Changing an antibody interface against a halobacterial NTP transferase domain

The target is an NTP transferase domain-containing protein from Halobacteria, possibly a single domain of it: MCGGRGTRLGAPVEKPLVEVCGRPMLDHVVEALQQSRVETIYAVTSPHTPETRTRASNLELHCIDAPGDGYVSDLGYALDRVLRPVVTVVADLPLLLPDHVDAVVEAAEGGSLTVCVPVARKRSLGSSVDESLVFDYRGTPVCPAGLGVVGADSAQPDESATEHTDEATSEHTDDSDTDSTVYLTTDSRLALNVNRPTDIELAEGGCE

The starting binder is an antibody Fv, numbered sequentially along each chain: VH: EVQLQQSGAELVKPGASVKLSCTASGFKSKNRAIHWVKQRPEKGLEWIGRILPGSGDTKYDPKFQDKATITADTSSNTAYLQLSSLTSEDTAVYYCAGSVLPSRLYWGQGTTLTVSS VL: DIQMTQSPASLSASVGETVTITCRASGNVYNGLAWYQQKQGKSPQLLVYNANKRADGVPSRFSGSGSGTQYSLKINSLQPEDFGSYYCQHKYDPPSTFGGGTKLEIK

In silico complex, binder last:
């Protein structure tokens, strides 16, 4: 998912193209995917990110040009155009590893799965926390990491609420067969979404 | 075993056209770009362009934009390089290349094209 | 379009020596740089991708380095089988142009 403008970063470039360790964040994420078990990589882009669209094409990705109507709507648009199960990943995880992708695919077993990180873990690492994404999972405040799987029997996101929140708050992740399962991790690389300038500094410490 | 098998040597006259082929085995070409590269002894390697076979999306070096046409047939796992209005400058070995992983790039064996009157 | 300037064009060295080949890009290629070996009469073979990552099966005596517009291939302790031609290629933005090549001759 490549639709971010980078407004919170104050950068003159689109968010997926913000550099970490001399390379755009998109390039880091794509390399991890290319080295994982996934066979086909799609880039979901919007009219707000024309430079990201060009970069995705130059990375030889299969581009899906979404309307730019917000994350949830654009994700639904993309999901209508790909076979499921499908791995979903945001472009602001520059420390993503191929093993993270392979592990989530195996854990999902063809179903739906959302990777989440405890808020306390993100704070202990000094990573920024988007409070609008925080929800309670079995008594623990957690955030979606931006990595997951959409299974074969998952429909469109079925709520008009904010992007990730509906999956993450589905009745305390109870046993609805069509709902996403929470995959809880404390992995420091998955805890670091780059949304603010201080997140860039933390990410550059992990490249090396 | 991953292989890229190219069509055999060609001897053609100036002004004609030729279509070279590159057939993948051991991986599905629809998922990965296929690149074409020209080599003349004095010029080294020159990137011609590439195709994403699933979508048909192509990119070319501007030097080859009016010379080369890259196509693919995903049902046969084959990419093609068509060269038009042949001149002696087109005499070269032509390679195709593709990858399954960034760490593994496979090259075809090369096709020798000779343009001679 | 980004042009690659590779140097030297020709290099002679003895078995056991260490050599360095360089490429300069006319603009930033963001570590999207590959190195290839080509022996006479054979197809090129990938040595290094993404500037500093060895391709599968490549001996550890080969290493890539650099960033931005300046990149190098280092060959430690040359072996007789290292004779041939070497090329860099950038892969960030099309056209994905090659350097002019370096012919390595072992004495």
């Amino acid at each position: 998912m490549c639709g971010g403008r980078g407004t919170r970063l104050g950068a003159p470039v689109e968010k997926p193209l913000v550099e970490v360790c001399g390379r755009p964040m998109l390039d880091h994420v794509v390399e991890a995917l290319q080295q994982s078990r996934v066979e086909t990589i799609y880039a979901v882009t919007s009219p707000h990110t024309p430079e990201t669209r060009t970069r995705a094409s130059n990375l030889e990705l299969h581009c899906i040009d979404a309307p730019g109507d917000g994350y949830v709507s654009d994700l639904g648009y993309a999901l209508d155009r790909v076979l499921r199960p499908v791995v979903t990943v945001v472009a602001d995880l520059p420390l993503l590893l191929p093993d993270h992708v392979d592990a989530v695919v195996e854990a999902a077993e063809g179903g739906s799965l959302t990777v989440c990180v405890p808020v306390a873990r993100k704070r202990s690492l000094g990573s920024s926390v988007d409070e609008s994404l925080v929800f309670d999972y079995r008594g623990t405040p957690v955030c979606p990491a931006g990595l997951g799987v959409v299974g074969a029997d998952s429909a469109q996101p079925d709520e008009s609420a904010t992007e990730h929140t509906d999956e993450a708050t589905s009745e305390h992740t109870d046993d609805s067969d069509t709902d996403s399962t929470v995959y809880l991790t404390t992995d420091s690389r998955l805890a670091l979404n780059v949304n603010r300038p201080t997140d860039i500094e933390l990410a550059e410490g992990g490249c090396e | 075993e991953v292989q890229l098998q190219q069509s055999g040597a060609e001897l053609v006259k100036p002004g004609a056209s030729v279509k070279l082929s590159c057939t993948a085995s051991g991986f599905k070409s629809k998922n990965r770009a296929i690149h074409w590269v020209k080599q003349r002894p004095e010029k080294g390697l020159e990137w011609i362009g590439r195709i994403l076979p699933g979508s048909g999306d192509t990119k070319y070096d501007p030097k080859f934009q009016d010379k080369a046409t890259i196509t693919a047939d995903t049902s046969s796992n084959t990419a093609y390089l068509q060269l038009s209005s042949l001149t002696s400058e087109d005499t070269a070995v032509y390679y195709c290349a593709g990858s399954v992983l960034p760490s593994r790039l496979y090259w075809g064996q090369g096709t020798t094209l000779t343009v001679s009157s | 379009d980004i042009q690659m300037t590779q140097s030297p064009a020709s290099l002679s060295a003895s078995v056991g020596e260490t050599v360095t080949i360089t490429c300069r890009a006319s603009g930033n290629v963001y570590n999207g740089l590959a190195w290839y070996q080509q022996k006479q009469g054979k197809s090129p073979q990938l040595l290094v991708y993404n500037a500093n990552k060895r391709a599968d099966g490549v001996p550890s005596r080969f290493s890539g380095s650099g960033s931005g517009t300046q990149y190098s291939l280092k060959i430690n302790s040359l072996q007789p089988e290292d004779f041939g031609s070497y090329y860099c290629q950038h892969k960030y933005d099309p056209p994905s142009t090659f350097g002019g090549g370096t012919k390595l001759e072992i004495k």

All structures and effects described here are computed, and none has been confirmed by experiment.

The first candidate changes heavy-chain R to E at position 32 and light-chain Y to R at position 49. Computationally, it binds far less favorably than the starting design. Heavy-chain R32 only grazes target V38 and E39, while light-chain Y49, a framework residue, hydrogen bonds to target Q35. The candidate has no reliable pose, and the starting design remains the running best.

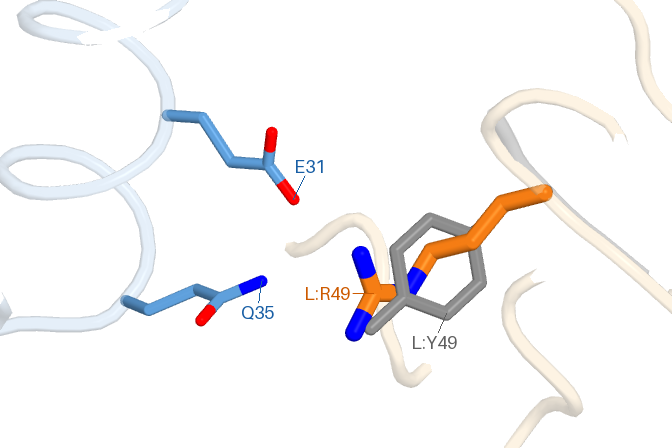
Light-chain Y to R at position 49, overlaid on the earlier pose near target E31 and Q35, with the old side chain gray, the new one orange and target residues blue. These views use one predicted model apiece and draw its polar contacts as dashes; the text counts only contacts that most of the models share.

Changing heavy-chain L to Q at position 52 and light-chain K to R at position 53 is predicted to hurt binding greatly. Heavy-chain L52 rests against target E60, and light-chain K53 forms a salt bridge with target E31 close to the like-charged target R23. Lost nonpolar packing or a bulkier cation could each be responsible, but no dependable pose emerges to decide between them.

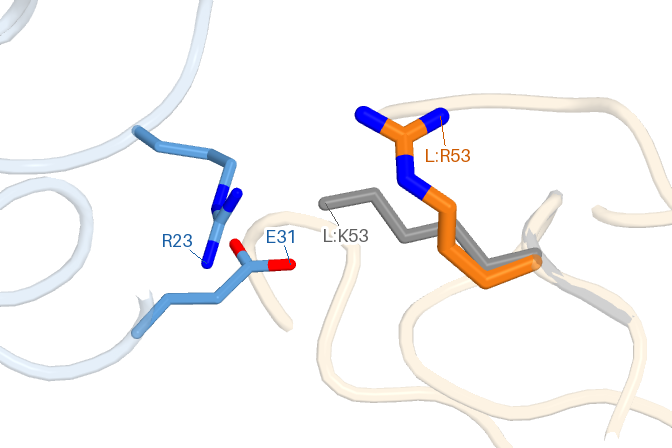
Light-chain K to R at position 53, overlaid on the earlier pose near target R23 and E31.

Binding is next evaluated for heavy-chain D to E at position 57 with light-chain Y to K at position 30, which help in the prediction. The longer heavy-chain E57, in CDR-H2, hydrogen bonds to target S57, which the aspartate hardly reaches. In CDR-L1, light-chain Y30 lies against target E19 and P24, whereas K30 packs against E19 and forms a salt bridge with it. Either new polar contact may contribute, and the candidate becomes the running best.

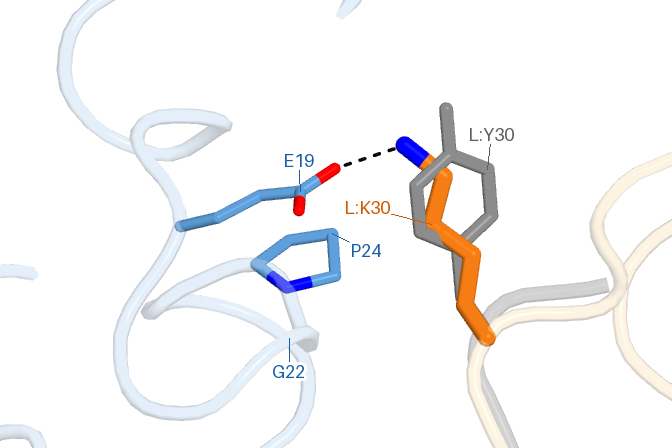
Light-chain Y to K at position 30, with target E19, G22 and P24.

With light-chain K to N at position 30, the modelled binder compares very unfavorably with the running best. Asparagine is shorter and uncharged, so it cannot keep the salt bridge to target E19, and no credible pose is found. That contact appears to matter in this setting.

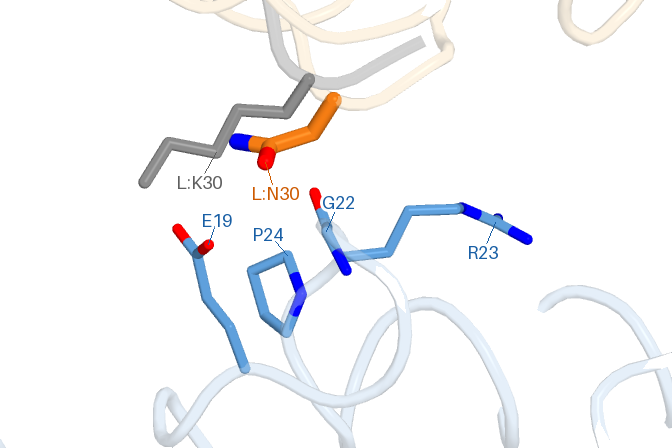
Light-chain K to N at position 30, with target E19, G22, R23 and P24.

Heavy-chain A to I at position 33, together with light-chain Y to R at position 49, is expected to weaken binding severely. The small heavy-chain A33 sits against target E60, where a branched side chain may not fit. However, light-chain R49 again gives up the tyrosine that bonds to target Q35, and both candidates carrying it lack a reliable pose, so the isoleucine cannot be singled out.

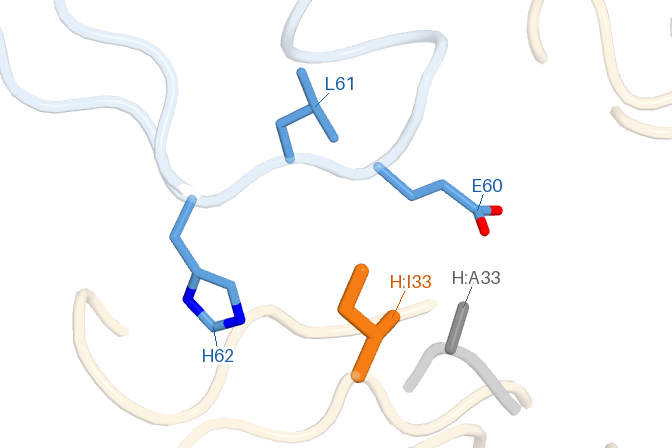
Heavy-chain A to I at position 33, with target E60, L61 and H62.

The next evaluation covers heavy-chain L to F at position 52 and light-chain Y to V at position 92, which sharply reduce predicted binding. Light-chain Y92, in CDR-L3, lies against target P24 and R55 and hydrogen bonds to R55 through its backbone. Valine offers much less surface, while phenylalanine may crowd target E60. Without a settled pose, both explanations are tentative.

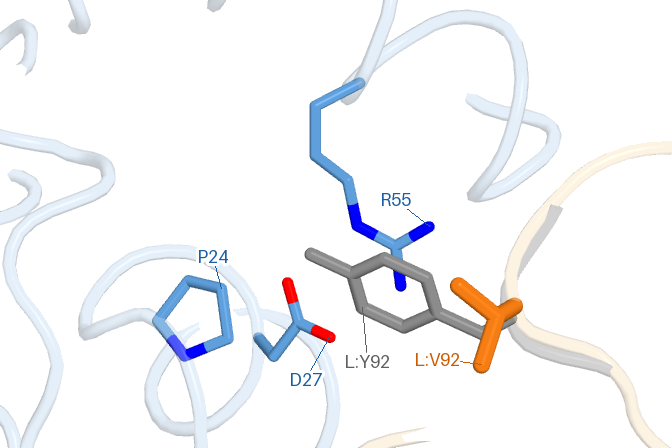
Light-chain Y to V at position 92, overlaid on the earlier pose near target P24, D27 and R55.

A candidate combining heavy-chain K to G at position 28, heavy-chain R to D at position 32 and light-chain Y to N at position 92 is computed to bind far less well than the running best. Heavy-chain K28 has no stable contact to lose here. Heavy-chain D32 may be repelled by target E39, and light-chain N92 lacks the ring that covers target P24 and R55. The pose is again uncertain.

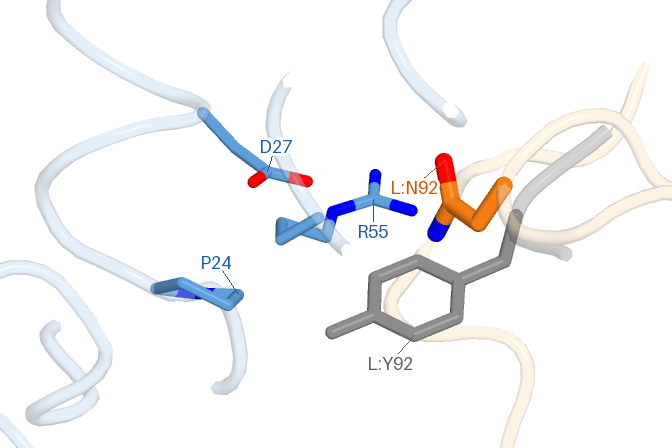
Light-chain Y to N at position 92, overlaid on the earlier pose near target P24, D27 and R55.

The heavy-chain change of R to L at position 32 helps predicted binding. The arginine skims target V38 and E39, and the leucine makes no lasting contact. Elsewhere, hydrogen bonds from heavy-chain N31 to target T40 and light-chain N50 to target E31 disappear, as does the packing of light-chain K30 on target E19. The contacts do not explain the gain, but L32 joins the running best.

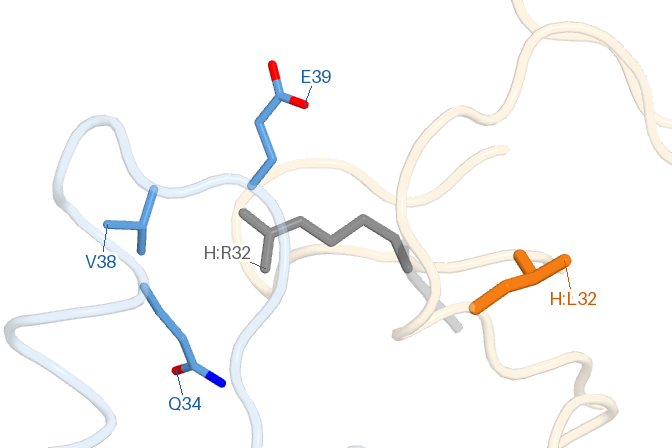
Heavy-chain R to L at position 32, with target Q34, V38 and E39.

When heavy-chain S to N at position 29 and light-chain N to D at position 50 are evaluated, modelled binding suffers greatly. The binder adopts a different pose. Heavy-chain S29 hydrogen bonds to target T40 and the backbone of E39, whereas N29 engages target Q34. Light-chain N50 only brushes target E31 and Q34, whereas D50 pairs with target R55 but lies near the like-charged D27. A new salt bridge evidently need not improve the whole interface.

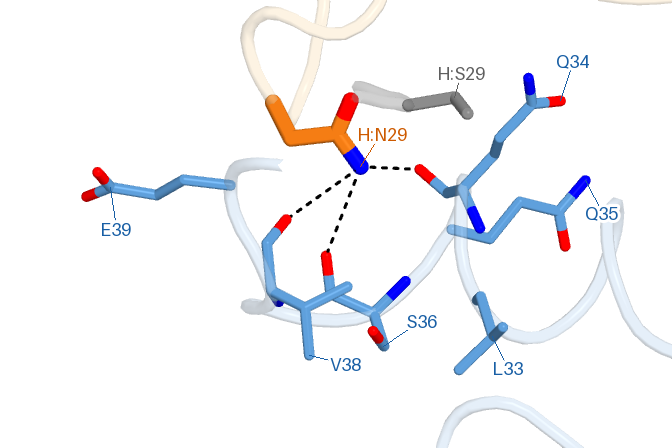
Heavy-chain S to N at position 29, with the old binder overlaid on the new pose near target Q34, V38 and E39.

Computationally, the binder carrying heavy-chain K to V at position 30 and P to A at position 102 compares favorably with the running best, and it takes over. Position 30 loses its backbone hydrogen bond to target T40, and position 102 loosens against target Q34. The gains lie elsewhere in CDR-H3: heavy-chain S99 hydrogen bonds to target E60, L101 packs against target I41, and S103 bonds to the backbone of target Q34. Removing the rigid proline may let this loop settle, although neither change is tested alone.

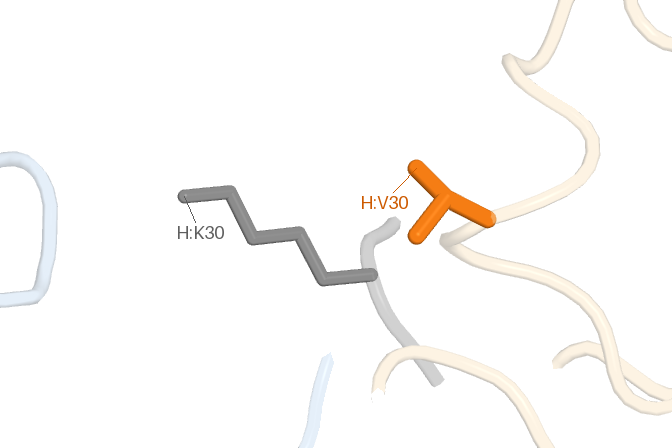
Heavy-chain K to V at position 30, with no target residue close enough to draw.

The light-chain change of K to S at position 30 is predicted to hurt binding badly. The salt bridge to target E19 gives way to glancing contacts with target G22, R23 and P24. Hydrogen bonds from heavy-chain S103 and R104 to the target backbone, and from light-chain N50 to target E31, also vanish. Losing the hold on E19 seems to unsettle both chains.

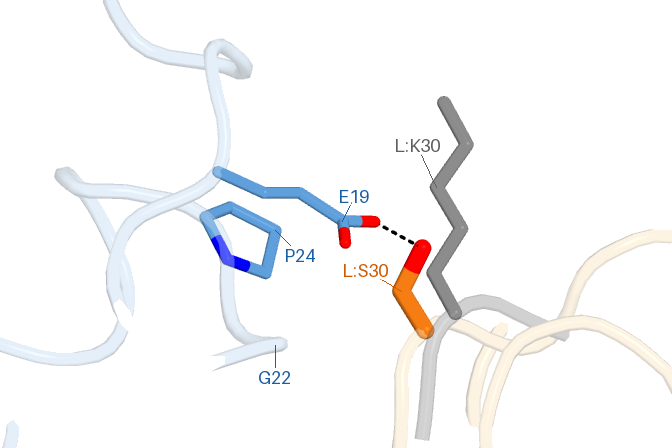
Light-chain K to S at position 30, with the old binder overlaid on the new pose near target E19, G22 and P24.

Evaluated together, heavy-chain L to F at position 52, light-chain Y to L at position 49 and light-chain Y to S at position 92 greatly lower expected binding. No trustworthy pose remains. Light-chain Y49 now hardly meets the target, so suspicion falls more on replacing heavy-chain L52, which packs against target S57 and E60, and light-chain Y92, which packs against target R55.

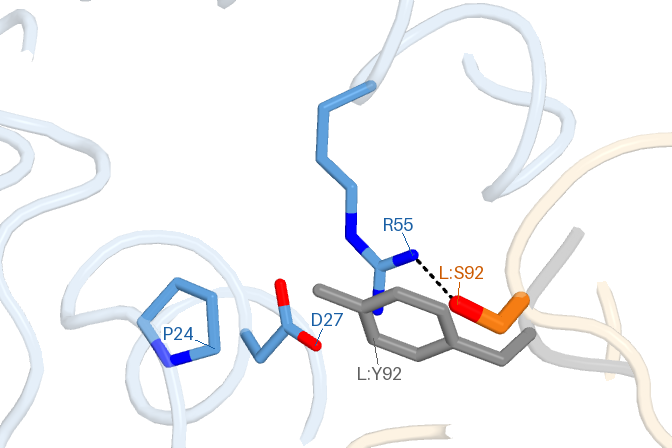
Light-chain Y to S at position 92, with target P24, D27 and R55.

With heavy-chain R to K at position 104, the binder is computed to bind comparably to the running best, which stays. The arginine hydrogen bonds to the backbone of target V38, while the lysine finds no regular partner. That bond appears dispensable.

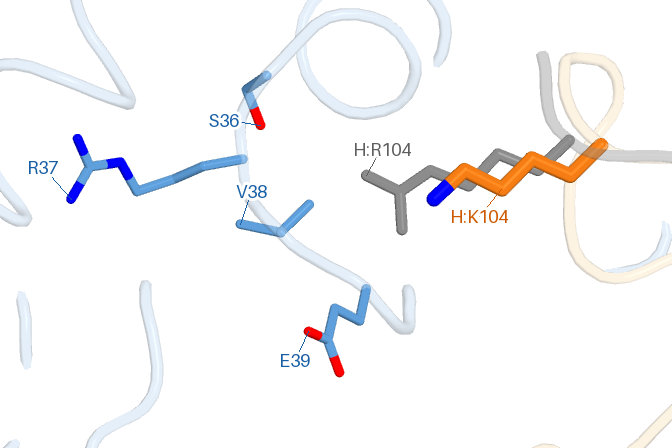
Heavy-chain R to K at position 104, with target S36, R37, V38 and E39.

Three light-chain changes, K to S at position 30, K to S at position 91 and D to S at position 93, together help predicted binding and become the running best. Light-chain S30 now hydrogen bonds to target E19. Light-chain S91 remains marginal, and S93 gives up the aspartate's salt bridge to target R55 and hydrogen bond to N58. The pose shifts: heavy-chain K28 gains bonds to the backbone of target Q34, S36 and V38, while heavy-chain L52, E57 and L101 lose contacts with target S57, R53 and I41, respectively. Since S30 alone fares badly, the smaller CDR-L3 residues probably permit a placement in which serine reaches E19.

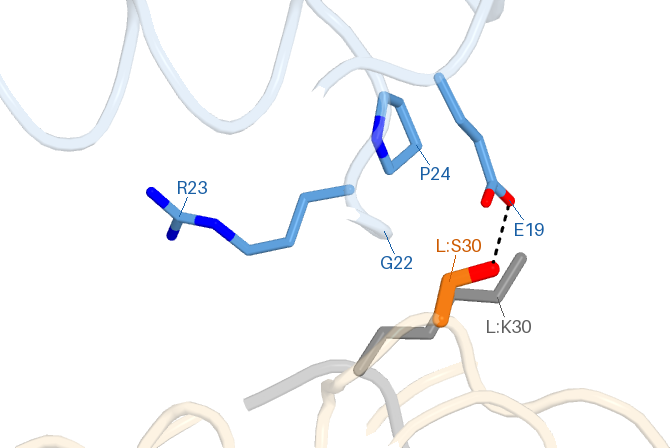
Light-chain K to S at position 30, with target E19, G22, R23 and P24.

Binding is then evaluated for heavy-chain P to I at position 53, which hurts in the model. Neither residue holds a steady target contact, so the effect is presumably indirect, through the shape of CDR-H2. Hydrogen bonds appear to target S57, Q34 and E19, but heavy-chain K28 loses its bond to target V38, and heavy-chain R104 loses a salt bridge it now forms with target E31.

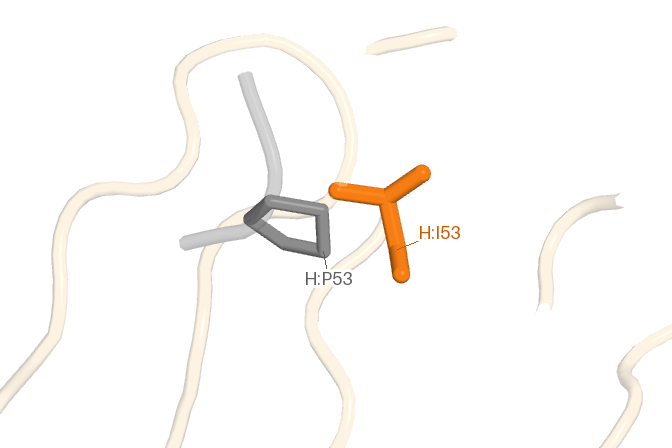
Heavy-chain P to I at position 53, with no target residue close enough to draw.

Computationally, the binder carrying heavy-chain S to D at position 29 and V to I at position 30 binds about as well as the running best, which is retained. Position 29 trades its hydrogen bond to the backbone of target E39 for packing. Heavy-chain V30 rests on target T40 and bonds through its backbone to target H62, whereas I30 only brushes H62. This part of CDR-H1 seems to tolerate some variation.

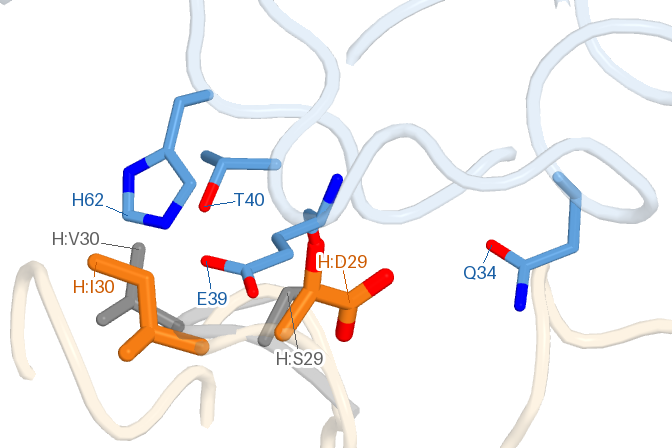
Heavy-chain S to D at position 29 and V to I at position 30, with target Q34, E39, T40 and H62.

Changing heavy-chain V to A at position 30 and A to I at position 102 is expected to hurt binding greatly. Heavy-chain A30 keeps the valine's contacts and adds a backbone bond to target E39. Heavy-chain I102, however, lies against target L59, abandoning the alanine's packing and backbone bond to E60, and heavy-chain K28 loses its bonds to the target backbone. Bulk at position 102 is the likelier cause, though it is not isolated.

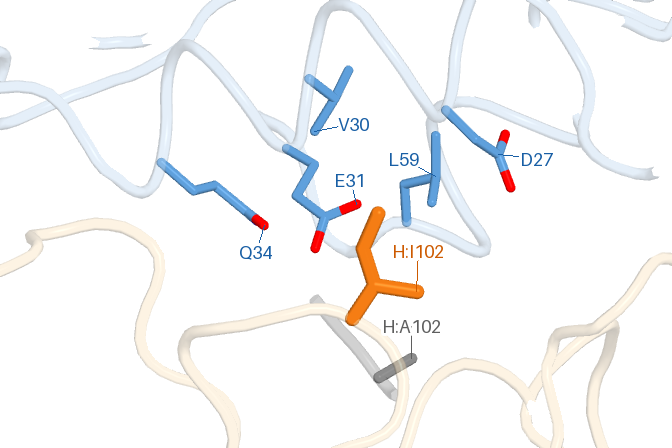
Heavy-chain A to I at position 102, with the old binder overlaid on the new pose near target E31, Q34 and L59.

The overall best is the candidate with three new light-chain serines, predicted to bind far better than the start and with a confidently modelled interface. It carries heavy-chain V30, L32, E57 and A102, and light-chain S30, S91 and S93: VH: EVQLQQSGAELVKPGASVKLSCTASGFKSVNLAIHWVKQRPEKGLEWIGRILPGSGETKYDPKFQDKATITADTSSNTAYLQLSSLTSEDTAVYYCAGSVLASRLYWGQGTTLTVSS VL: DIQMTQSPASLSASVGETVTITCRASGNVSNGLAWYQQKQGKSPQLLVYNANKRADGVPSRFSGSGSGTQYSLKINSLQPEDFGSYYCQHSYSPPSTFGGGTKLEIK

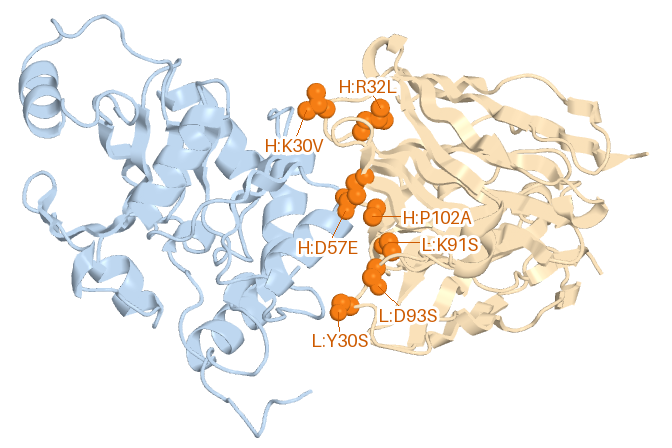
The final complex, with the target pale blue, the binder pale orange and side chains that differ from the start as orange spheres.

The predictions favor a binder that surrounds target E60 with hydrogen-bonding side chains at heavy-chain 35 and 99, small ones at 33 and 102, and leucine at 52. Heavy-chain K28 donates hydrogen bonds to the target backbone at Q34, S36 and V38, nonpolar heavy-chain V100 and L101 cover the helix around Q34, and heavy-chain E57 reaches target S57. Target E31 takes heavy-chain R104 and light-chain N50 as partners. On the light chain, the models favor tyrosine at 92 against target R55 and a residue at 30 that bonds to target E19, either lysine or, with serines at 91 and 93, serine.

The predictions disfavor losing that E19 contact or replacing heavy-chain P53 with isoleucine. Less certainly, because these changes come only in combinations, they argue against bulk at heavy-chain 33 and 102, acids at heavy-chain 32, and replacing heavy-chain L52 or light-chain Y49 and Y92.